A tryptophan on one of the target's helices sits at the heart of this binding site, with lysines, leucines and a short strand nearby. The target is a bacterial restriction system protein containing an Mrr-like N-terminal domain, and the binder is a 117-residue nanobody. All structures and binding effects here come from computation, not measurement.

Target sequence: MGLKAHQIAVENINIPGKSSNVDATKYLAMKKAMLEILSATRPGLTQKEILQQVKAHLPESVFPQGATSGWWAKTVQLDLEAKGVVKRETCKPLRWHKA

Starting nanobody: QWQLVESGGGLVQAGGSLRLSCTASGFDFDDGHFGWYRQTAGNEREWVAFIDDGGGTDYADSVKGRFTISRDNAKNTVYLQMNSLKPEDTAVYYCAAGDIEDSDLSWGQGTPVTVSS

The predicted pose of the binder on its target:
């Protein structure tokens, strides 16, 4: 028995070739919320805008009062970027949108 | 760029306790988000715990109720209190840090923990 049933492997665009296992319930809830707020329209949203906007899309039972949602947003965003689902634009501040 | 130094690892008997420390510098610690991960040989790193800039915490199911993450902003230090240790907790433990505005994550070099039966 190797892989736990409730884990997902996440990558980080900044650390190619490495992955980590995280809780699937929190990952999937954040991914759904993030993909609901992002569009393909460039240049996209800043990390601050993403964090602010995802909160309305997060289940309270998974993220009570938004606790730790900032870390999960960053975790999911870096993973989706590594997998080519989300892209960054190199403006100041940085912005992200769907691929 | 966060500079992270872990300490507090070592050898402990099952049922025992250890406290890991992660001292952070380089940016404003109060704005930082921190996590602990662990890794056994031949496996991917596994998430253990997160703490946000407001002190909100979250834990992997395998450690919930036994481990506590905390922070002391005056000392620029994040802690992982590990109680009721089991042999399966044996791993190298890594501290991770990131600012919400930062496009990057930073990692420490790790501190090894061995739990003997």
């Amino acid at each position: 028995m190797g892989l736990k049933a409730h884990q997902i492997a996440v990558e980080n665009i900044n650390i190619p070739g490495k992955s980590s296992n995280v809780d699937a319930t929190k990952y999937l809830a954040m991914k759904k919320a993030m993909l609901e707020i992002l569009s393909a329209t460039r240049p996209g949203l800043t990390q601050k805008e993403i964090l602010q906007q995802v909160k309305a899309h997060l289940p309270e039972s998974v993220f009570p009062q938004g606790a730790t949602s900032g870390w999960w947003a960053k975790t999911v965003q870096l993973d989706l970027e590594a997998k080519g689902v989300v892209k960054r634009e190199t403006c100041k501040p940085l912005r992200w949108h769907k691929a | 760029q966060w500079q992270l130094v872990e300490s507090g690892g070592g050898l402990v008997q099952a049922g025992g306790s250890l406290r890991l420390s992660c001292t952070a510098s380089g940016f404003d610690f109060d704005d930082g988000h921190f996590g602990w991960y662990r890794q056994t040989a031949g496996n991917e790193r596994e998430w253990v715990a997160f703490i946000d800039d407001g002190g909100g915490t979250d834990y992997a199911d395998s450690v919930k109720g036994r481990f506590t993450i905390s922070r002391d902003n005056a000392k620029n230090t994040v802690y992982l209190q590990m109680n009721s240790l089991k042999p399966e907790d044996t791993a190298v433990y890594y501290c991770a840090a990131g600012d919400i505005e930062d496009s990057d994550l930073s990692w420490g070099q790790g501190t090894p923990v061995t739990v003997s039966s």

Numbering runs sequentially along each chain, without an antibody scheme. That tryptophan is target W71, and all three of the binder's CDR loops reach it, through H33, F50, A96 and L105. The binder's framework pairs its backbone with target N21, while its acidic CDR3 meets target N14, K48 and K74. Each mutant is compared with its parent, the best design so far.

## Position 33 in CDR1

Does H33E make the binder–target association less stable? No, predicted stability is about the same. The histidine rests against target W71, but the mutant cannot be placed reliably on the target, so what glutamate does there is uncertain. H33 stays.

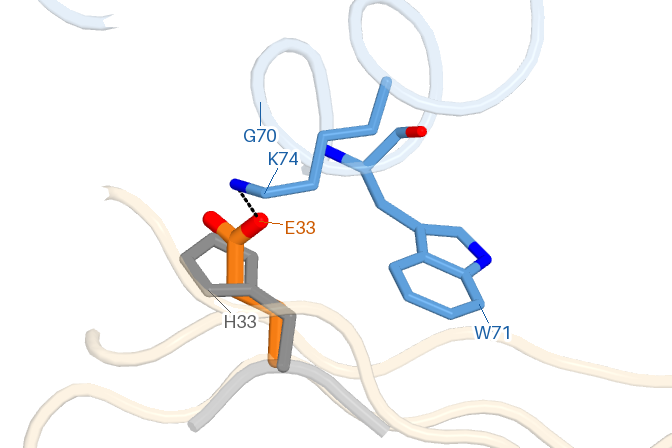
H33E is shown with the old side chain in gray, the new one in orange, and target G70, W71 and K74 in blue. Each close-up shows one of several predicted models, with close polar atoms joined by dashes; only those that persist from model to model count as bonds in the text.

## Positions 30 and 103

Should we expect D30S/S103D to leave binding intact, or change it? Predicted binding changes greatly for the better. Position 30 in CDR1 has no lasting target contact before or after. In CDR3, D103 keeps the serine's backbone hydrogen bond to target N14, adds a salt bridge to R88 and leans on L94. Elsewhere, binder F50 gains contact with target T68, and binder D102 loses a backbone bond to target Q47. The contacts point toward position 103, though the pair does not separate the two effects. Both mutations are carried forward.

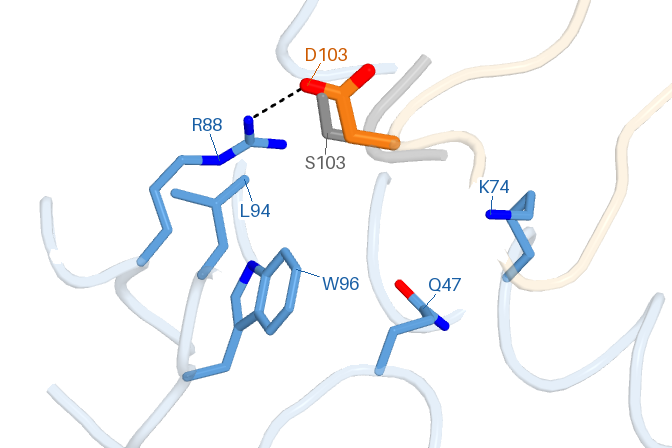
S103D is shown with target Q47, K74, R88, L94 and W96.

## Position 33 on the new parent

Does H33E raise binding now? It doesn't; it lowers predicted binding. Where histidine touches target W71, glutamate lies against G70 and W71 and hydrogen-bonds to the W71 backbone. Those additions may not repay the cost of drawing a charge out of water. The parent stands.

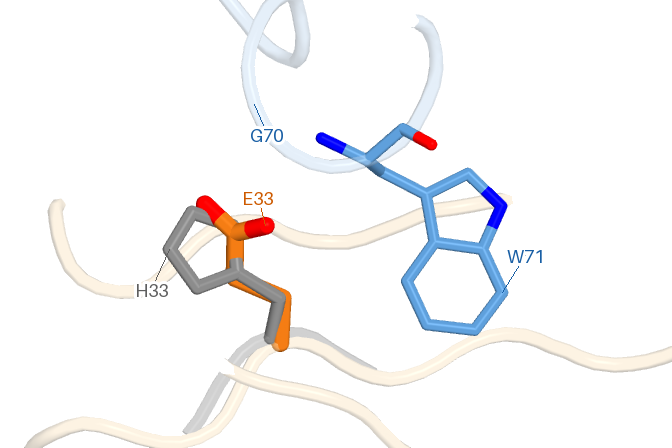
H33E is shown beside target G70 and W71.

## Alanine at 103

What happens to binding if we go with D103A? It is predicted to get much weaker. The aspartate engages target N14, R88 and L94, whereas the alanine mutant finds no dependable placement. This single mutation shows that position 103 matters, without telling us whether charge or local loop shape is responsible. D103 stays.

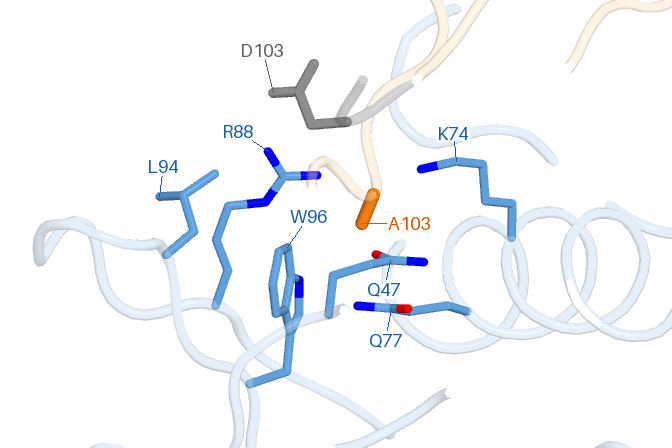
D103A is shown with nearby target residues including K74, R88 and L94.

## Threonine at 99

Does D99T in CDR3 make the association less stable? Yes, the modelled association weakens. The backbone hydrogen bond to target K74 gives way to a glancing touch. Binder I100 gains contacts with target G70 and K74, but binder A96, D104 and L105 each give up an interaction, with target W71, N14 and K74 respectively. The branched threonine seems to rearrange the loop, and it is not kept.

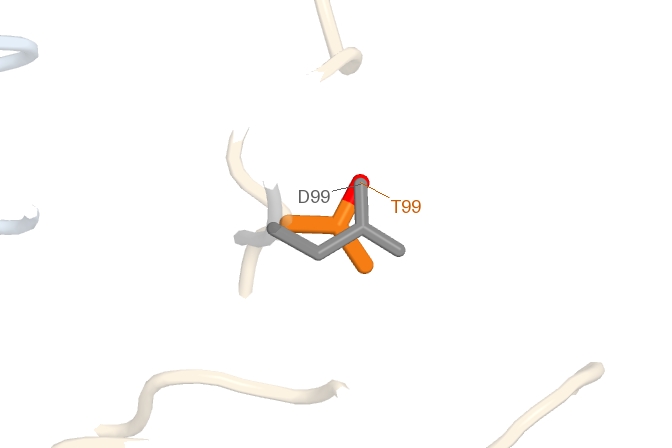
D99T is shown with no target residue close enough to draw.

## Positions 50 and 105

Should we expect F50D/L105H to leave binding intact? No, predicted binding changes greatly for the worse, and the bound arrangement becomes uncertain. In the parent, F50 in CDR2 covers target T68, W71 and W72, and L105 in CDR3 meets target W71, K74 and L78. Polar replacements probably suit this largely hydrophobic surface poorly, though neither can be blamed alone. Both are dropped.

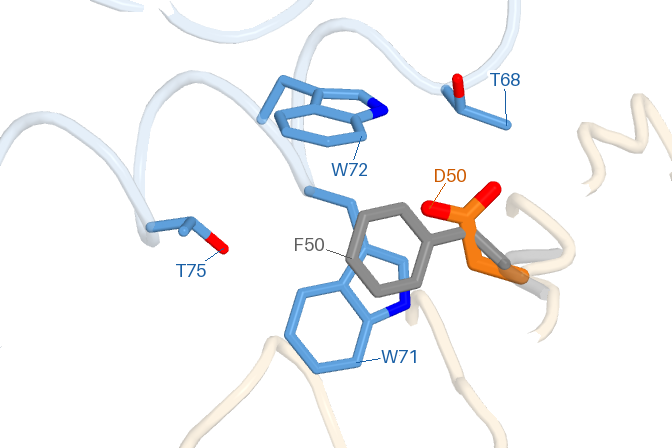
F50D is overlaid on the parent's pose, with target T68, W71, W72 and T75.

## Tyrosine at 99

Does D99Y raise binding? It doesn't; computed binding falls sharply, with no trustworthy structure for the complex. Since the aspartate bonds to target K74 through its backbone, the losses with both threonine and tyrosine suggest an indirect role for its side chain, perhaps in loop shape or overall charge. D99 stays.

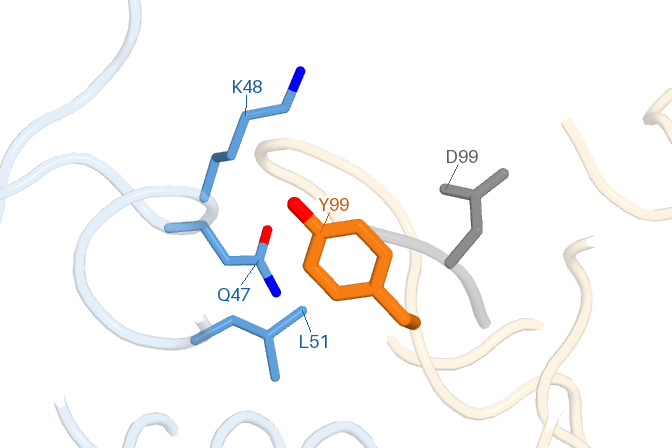
D99Y is shown with target Q47, K48 and L51.

## Position 58 in CDR2

What happens if we go with D58E? Predicted binding gets much weaker. The aspartate forms a salt bridge with target K26 and sits against T68, while the mutant has no reliable fit. Glutamate keeps the charge and adds a methylene group, so reach is the likely problem. The parent is retained.

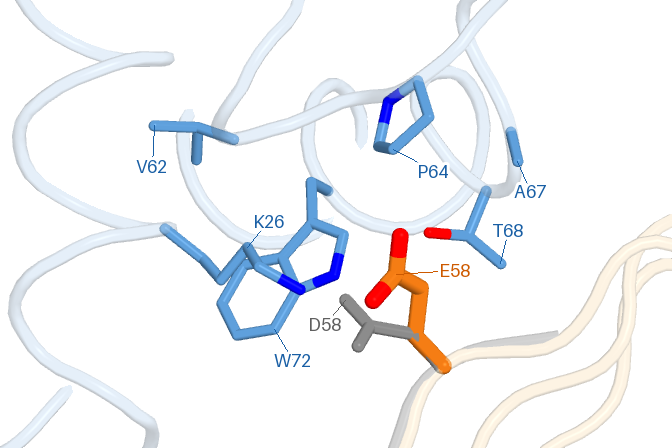
D58E is overlaid on the parent's pose, near target K26, A67, T68 and W72.

## Positions 97 and 104

Does A97M/D104N make the association less stable? Yes, it is predicted to be far less stable. In the parent's CDR3, A97 only grazes target W71, while D104 hydrogen-bonds to target N12 and N14. The mutant's contacts cannot be read with confidence, so added bulk, lost charge or both could be responsible. Neither mutation is kept.

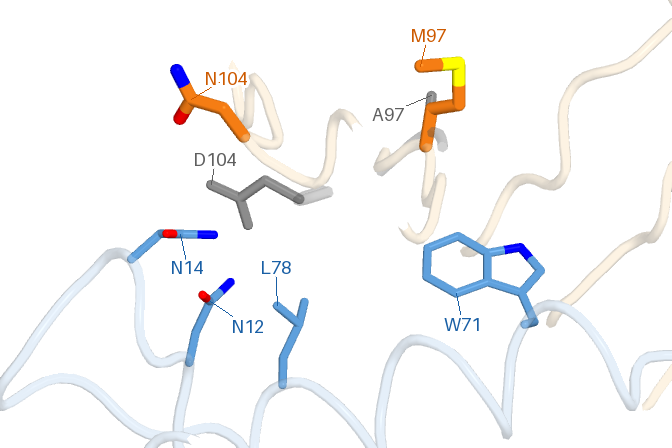
A97M/D104N is overlaid on the parent's pose, with target N12, N14, W71 and L78.

## Position 96 in CDR3

Will A96W leave binding intact, or change it? The prediction is a large change for the worse. Both residues touch target W71, and binder E101 gains a salt bridge to target K48, but binder D104 loses its hold on target N12 and N14. The big ring may push that part of CDR3 out of place. A96 stays.

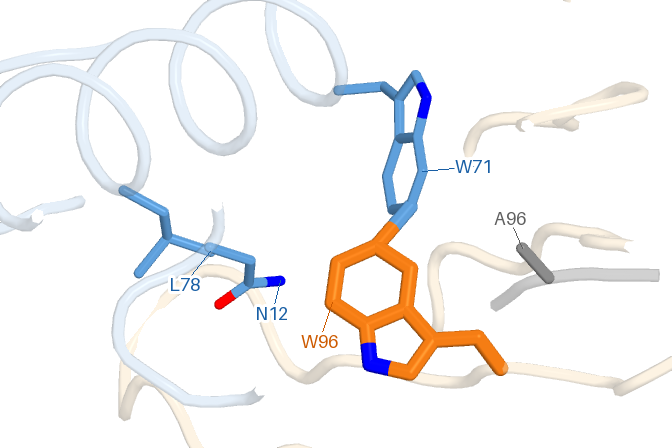
A96W is shown with target N12, W71 and L78.

## Position 100 in CDR3

Does I100V raise binding? It doesn't; predicted binding is about flat. Isoleucine lies against target K48 and L51, and the shorter valine keeps only L51. The contact with the lysine therefore appears to add little. The parent keeps I100.

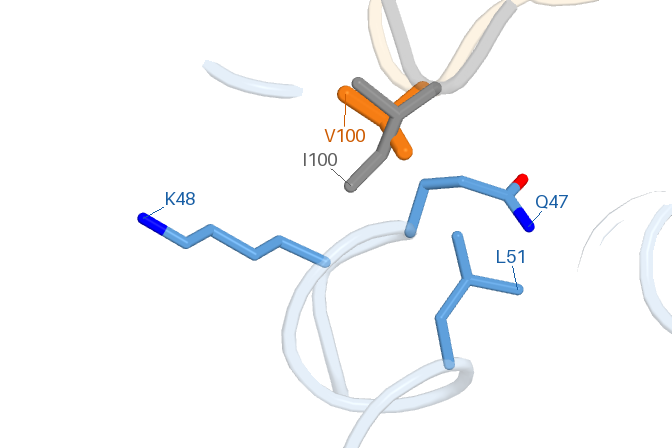
I100V is shown with target Q47, K48 and L51.

## Phenylalanine at 102

What happens to binding with D102F? It gets much weaker in the model. This CDR3 aspartate makes a backbone hydrogen bond to target K74, whereas phenylalanine holds no consistent contact. A bulky, nonpolar ring plausibly disturbs the loop beside the lysine. The mutation is dropped.

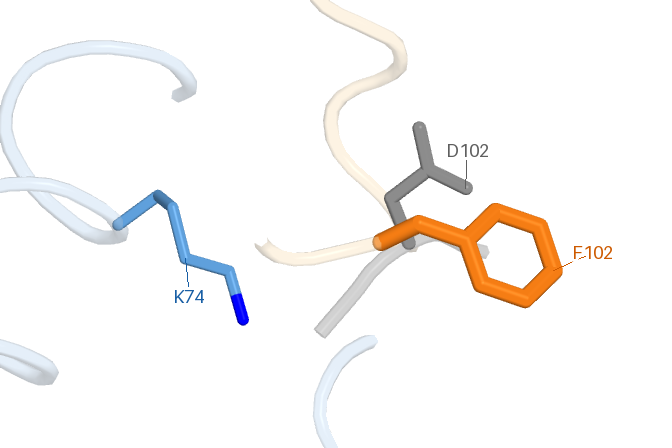
D102F is shown with target K74.

## Positions 50 and 97

Does F50M/A97M make the association less stable? Yes, predicted stability drops steeply, and no clear binding arrangement emerges. Flexible methionine replaces both the flat ring lying on target T68, W71 and W72 and the small alanine brushing W71. Lost aromatic packing and crowding are both plausible, but neither mutation is tested alone. The parent stands.

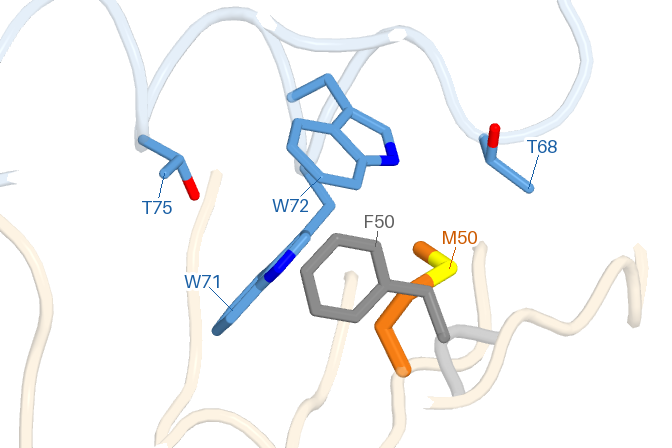
F50M is shown with target T68, W71, W72 and T75.

## Serine at 102

Should we expect D102S to leave binding intact? No, computed binding changes for the worse. The backbone bond to target K74 survives, so the contacts do not explain the loss. Serine and phenylalanine both remove a negative charge near that lysine, which may contribute. D102 stays.

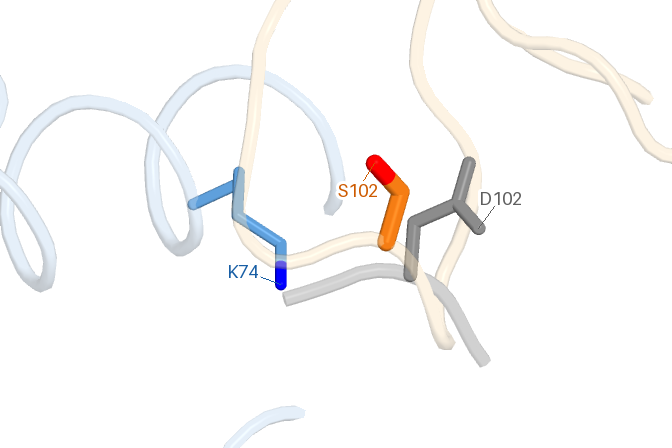
D102S is shown with target K74.

## Isoleucine at 105

Does L105I raise binding? It does, by a large predicted margin. Leucine and isoleucine both nestle against target W71, K74 and L78, so the contact partners offer no explanation. Branching closer to the backbone may fit this patch more snugly or steady CDR3. This mutant becomes the parent.

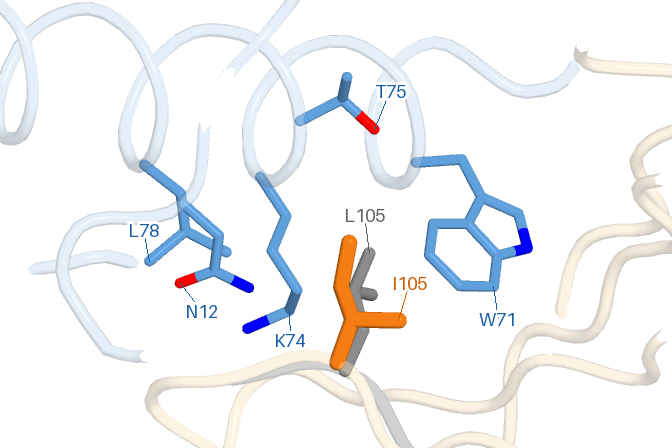
L105I is shown with target N12, W71, K74, T75 and L78.

## Positions 34 and 56

What happens if we go with F34L/G56E? Binding is predicted to get much weaker, and the mutant's position on the target is unresolved. In the parent, F34 in CDR1 makes a backbone hydrogen bond to target W71, and G56 in CDR2 skims target A67 and T68. Leucine might alter the support for CDR1, or glutamate might strain or crowd CDR2. Neither is carried forward.

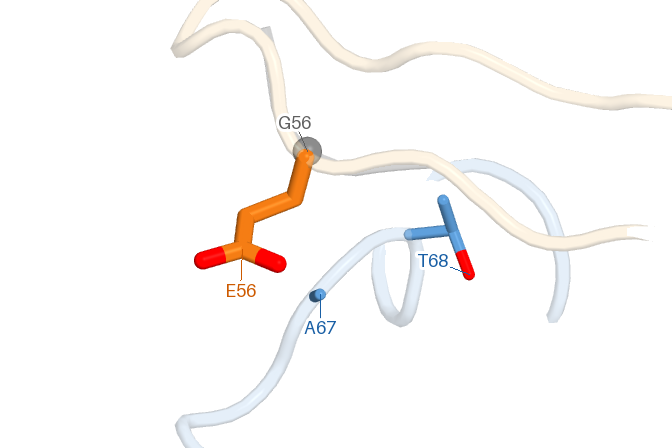
G56E is overlaid on the parent's pose, with target A67 and T68.

## Position 33 alongside I105

Does H33E make this parent's association less stable? Yes, predicted stability falls. Glutamate again replaces the histidine's contact on target W71 with packing against G70 and W71 and a hydrogen bond to the W71 backbone. Having helped none of the parents, it seems to cost at least as much as its contacts return. H33 stays.

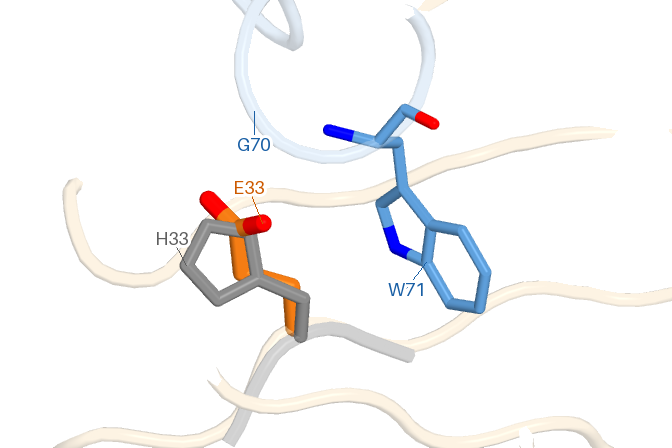
H33E is shown next to target G70 and W71.

## Position 98 in CDR3

Will G98W leave binding intact, or change it? Predicted binding changes for the better. Glycine scarcely reaches target W71, whereas tryptophan spreads across G70, W71 and K74, probably filling unused space. Binder I51 and D103 gain backbone hydrogen bonds to target W71 and R88 respectively, while binder D99 loses its bond to target K74. W98 is carried forward.

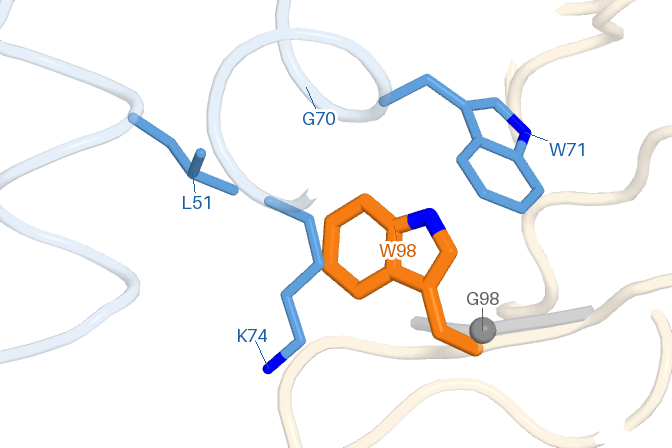
G98W is shown with target L51, G70, W71 and K74.

## Proline at 103

Does D103P raise binding? It doesn't; modelled binding is roughly flat. Proline gives up the salt bridge to target R88, yet keeps the backbone bonds to N14 and R88 and adds packing against L94. The charge thus looks replaceable, perhaps because proline holds the backbone in a suitable shape that alanine does not. The parent keeps D103.

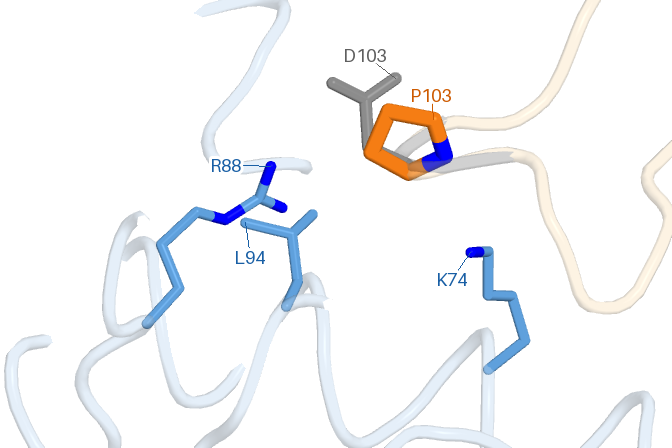
D103P is shown with target K74, R88 and L94.

## What this target wants

The best design carries D30S/G98W/S103D/L105I. It is predicted to bind far better than the starting nanobody, with a confidently modelled interface.

Final sequence: QWQLVESGGGLVQAGGSLRLSCTASGFDFSDGHFGWYRQTAGNEREWVAFIDDGGGTDYADSVKGRFTISRDNAKNTVYLQMNSLKPEDTAVYYCAAWDIEDDDISWGQGTPVTVSS

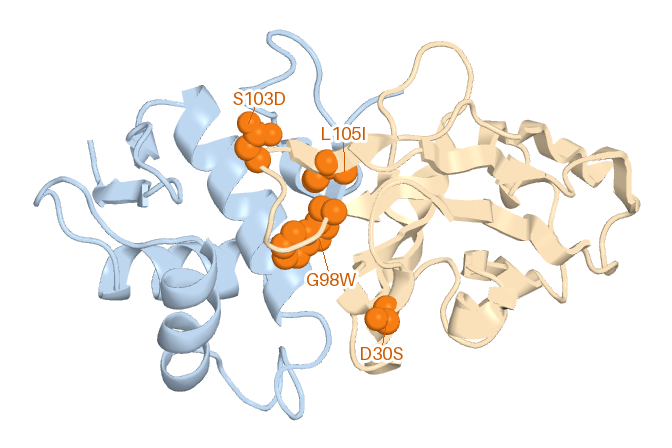
The final complex is shown with the target in pale blue, the binder in pale orange, and side chains that differ from the start as orange spheres.

The predictions favor a closely fitted, mostly hydrophobic surround for target W71. On the binder, that means tryptophan at 98 and isoleucine at 105, with histidine kept at 33 and a small alanine at 96. Phenylalanine at 50 looks worth keeping too, although it is replaced only in paired mutations. Either isoleucine or valine serves at binder position 100, beside target L51.

Around this core, the predictions favor aspartate at binder position 58, facing target K26, and at binder positions 99 and 102. Binder position 103 takes aspartate or proline, each bonding through the backbone to target N14 and R88. The bonds from binder D104 to target N12 and N14 also appear useful, on indirect evidence. The framework's R45 and W47 pair with target N21, and its E46 forms a salt bridge with target K4, but no mutant tests them.

The predictions argue against bulk at binder positions 96, 99 and 102, a longer acid at 58, and new negative charge against target W71. Size has to be judged position by position: tryptophan improves predicted binding at 98 and sharply weakens it at 96.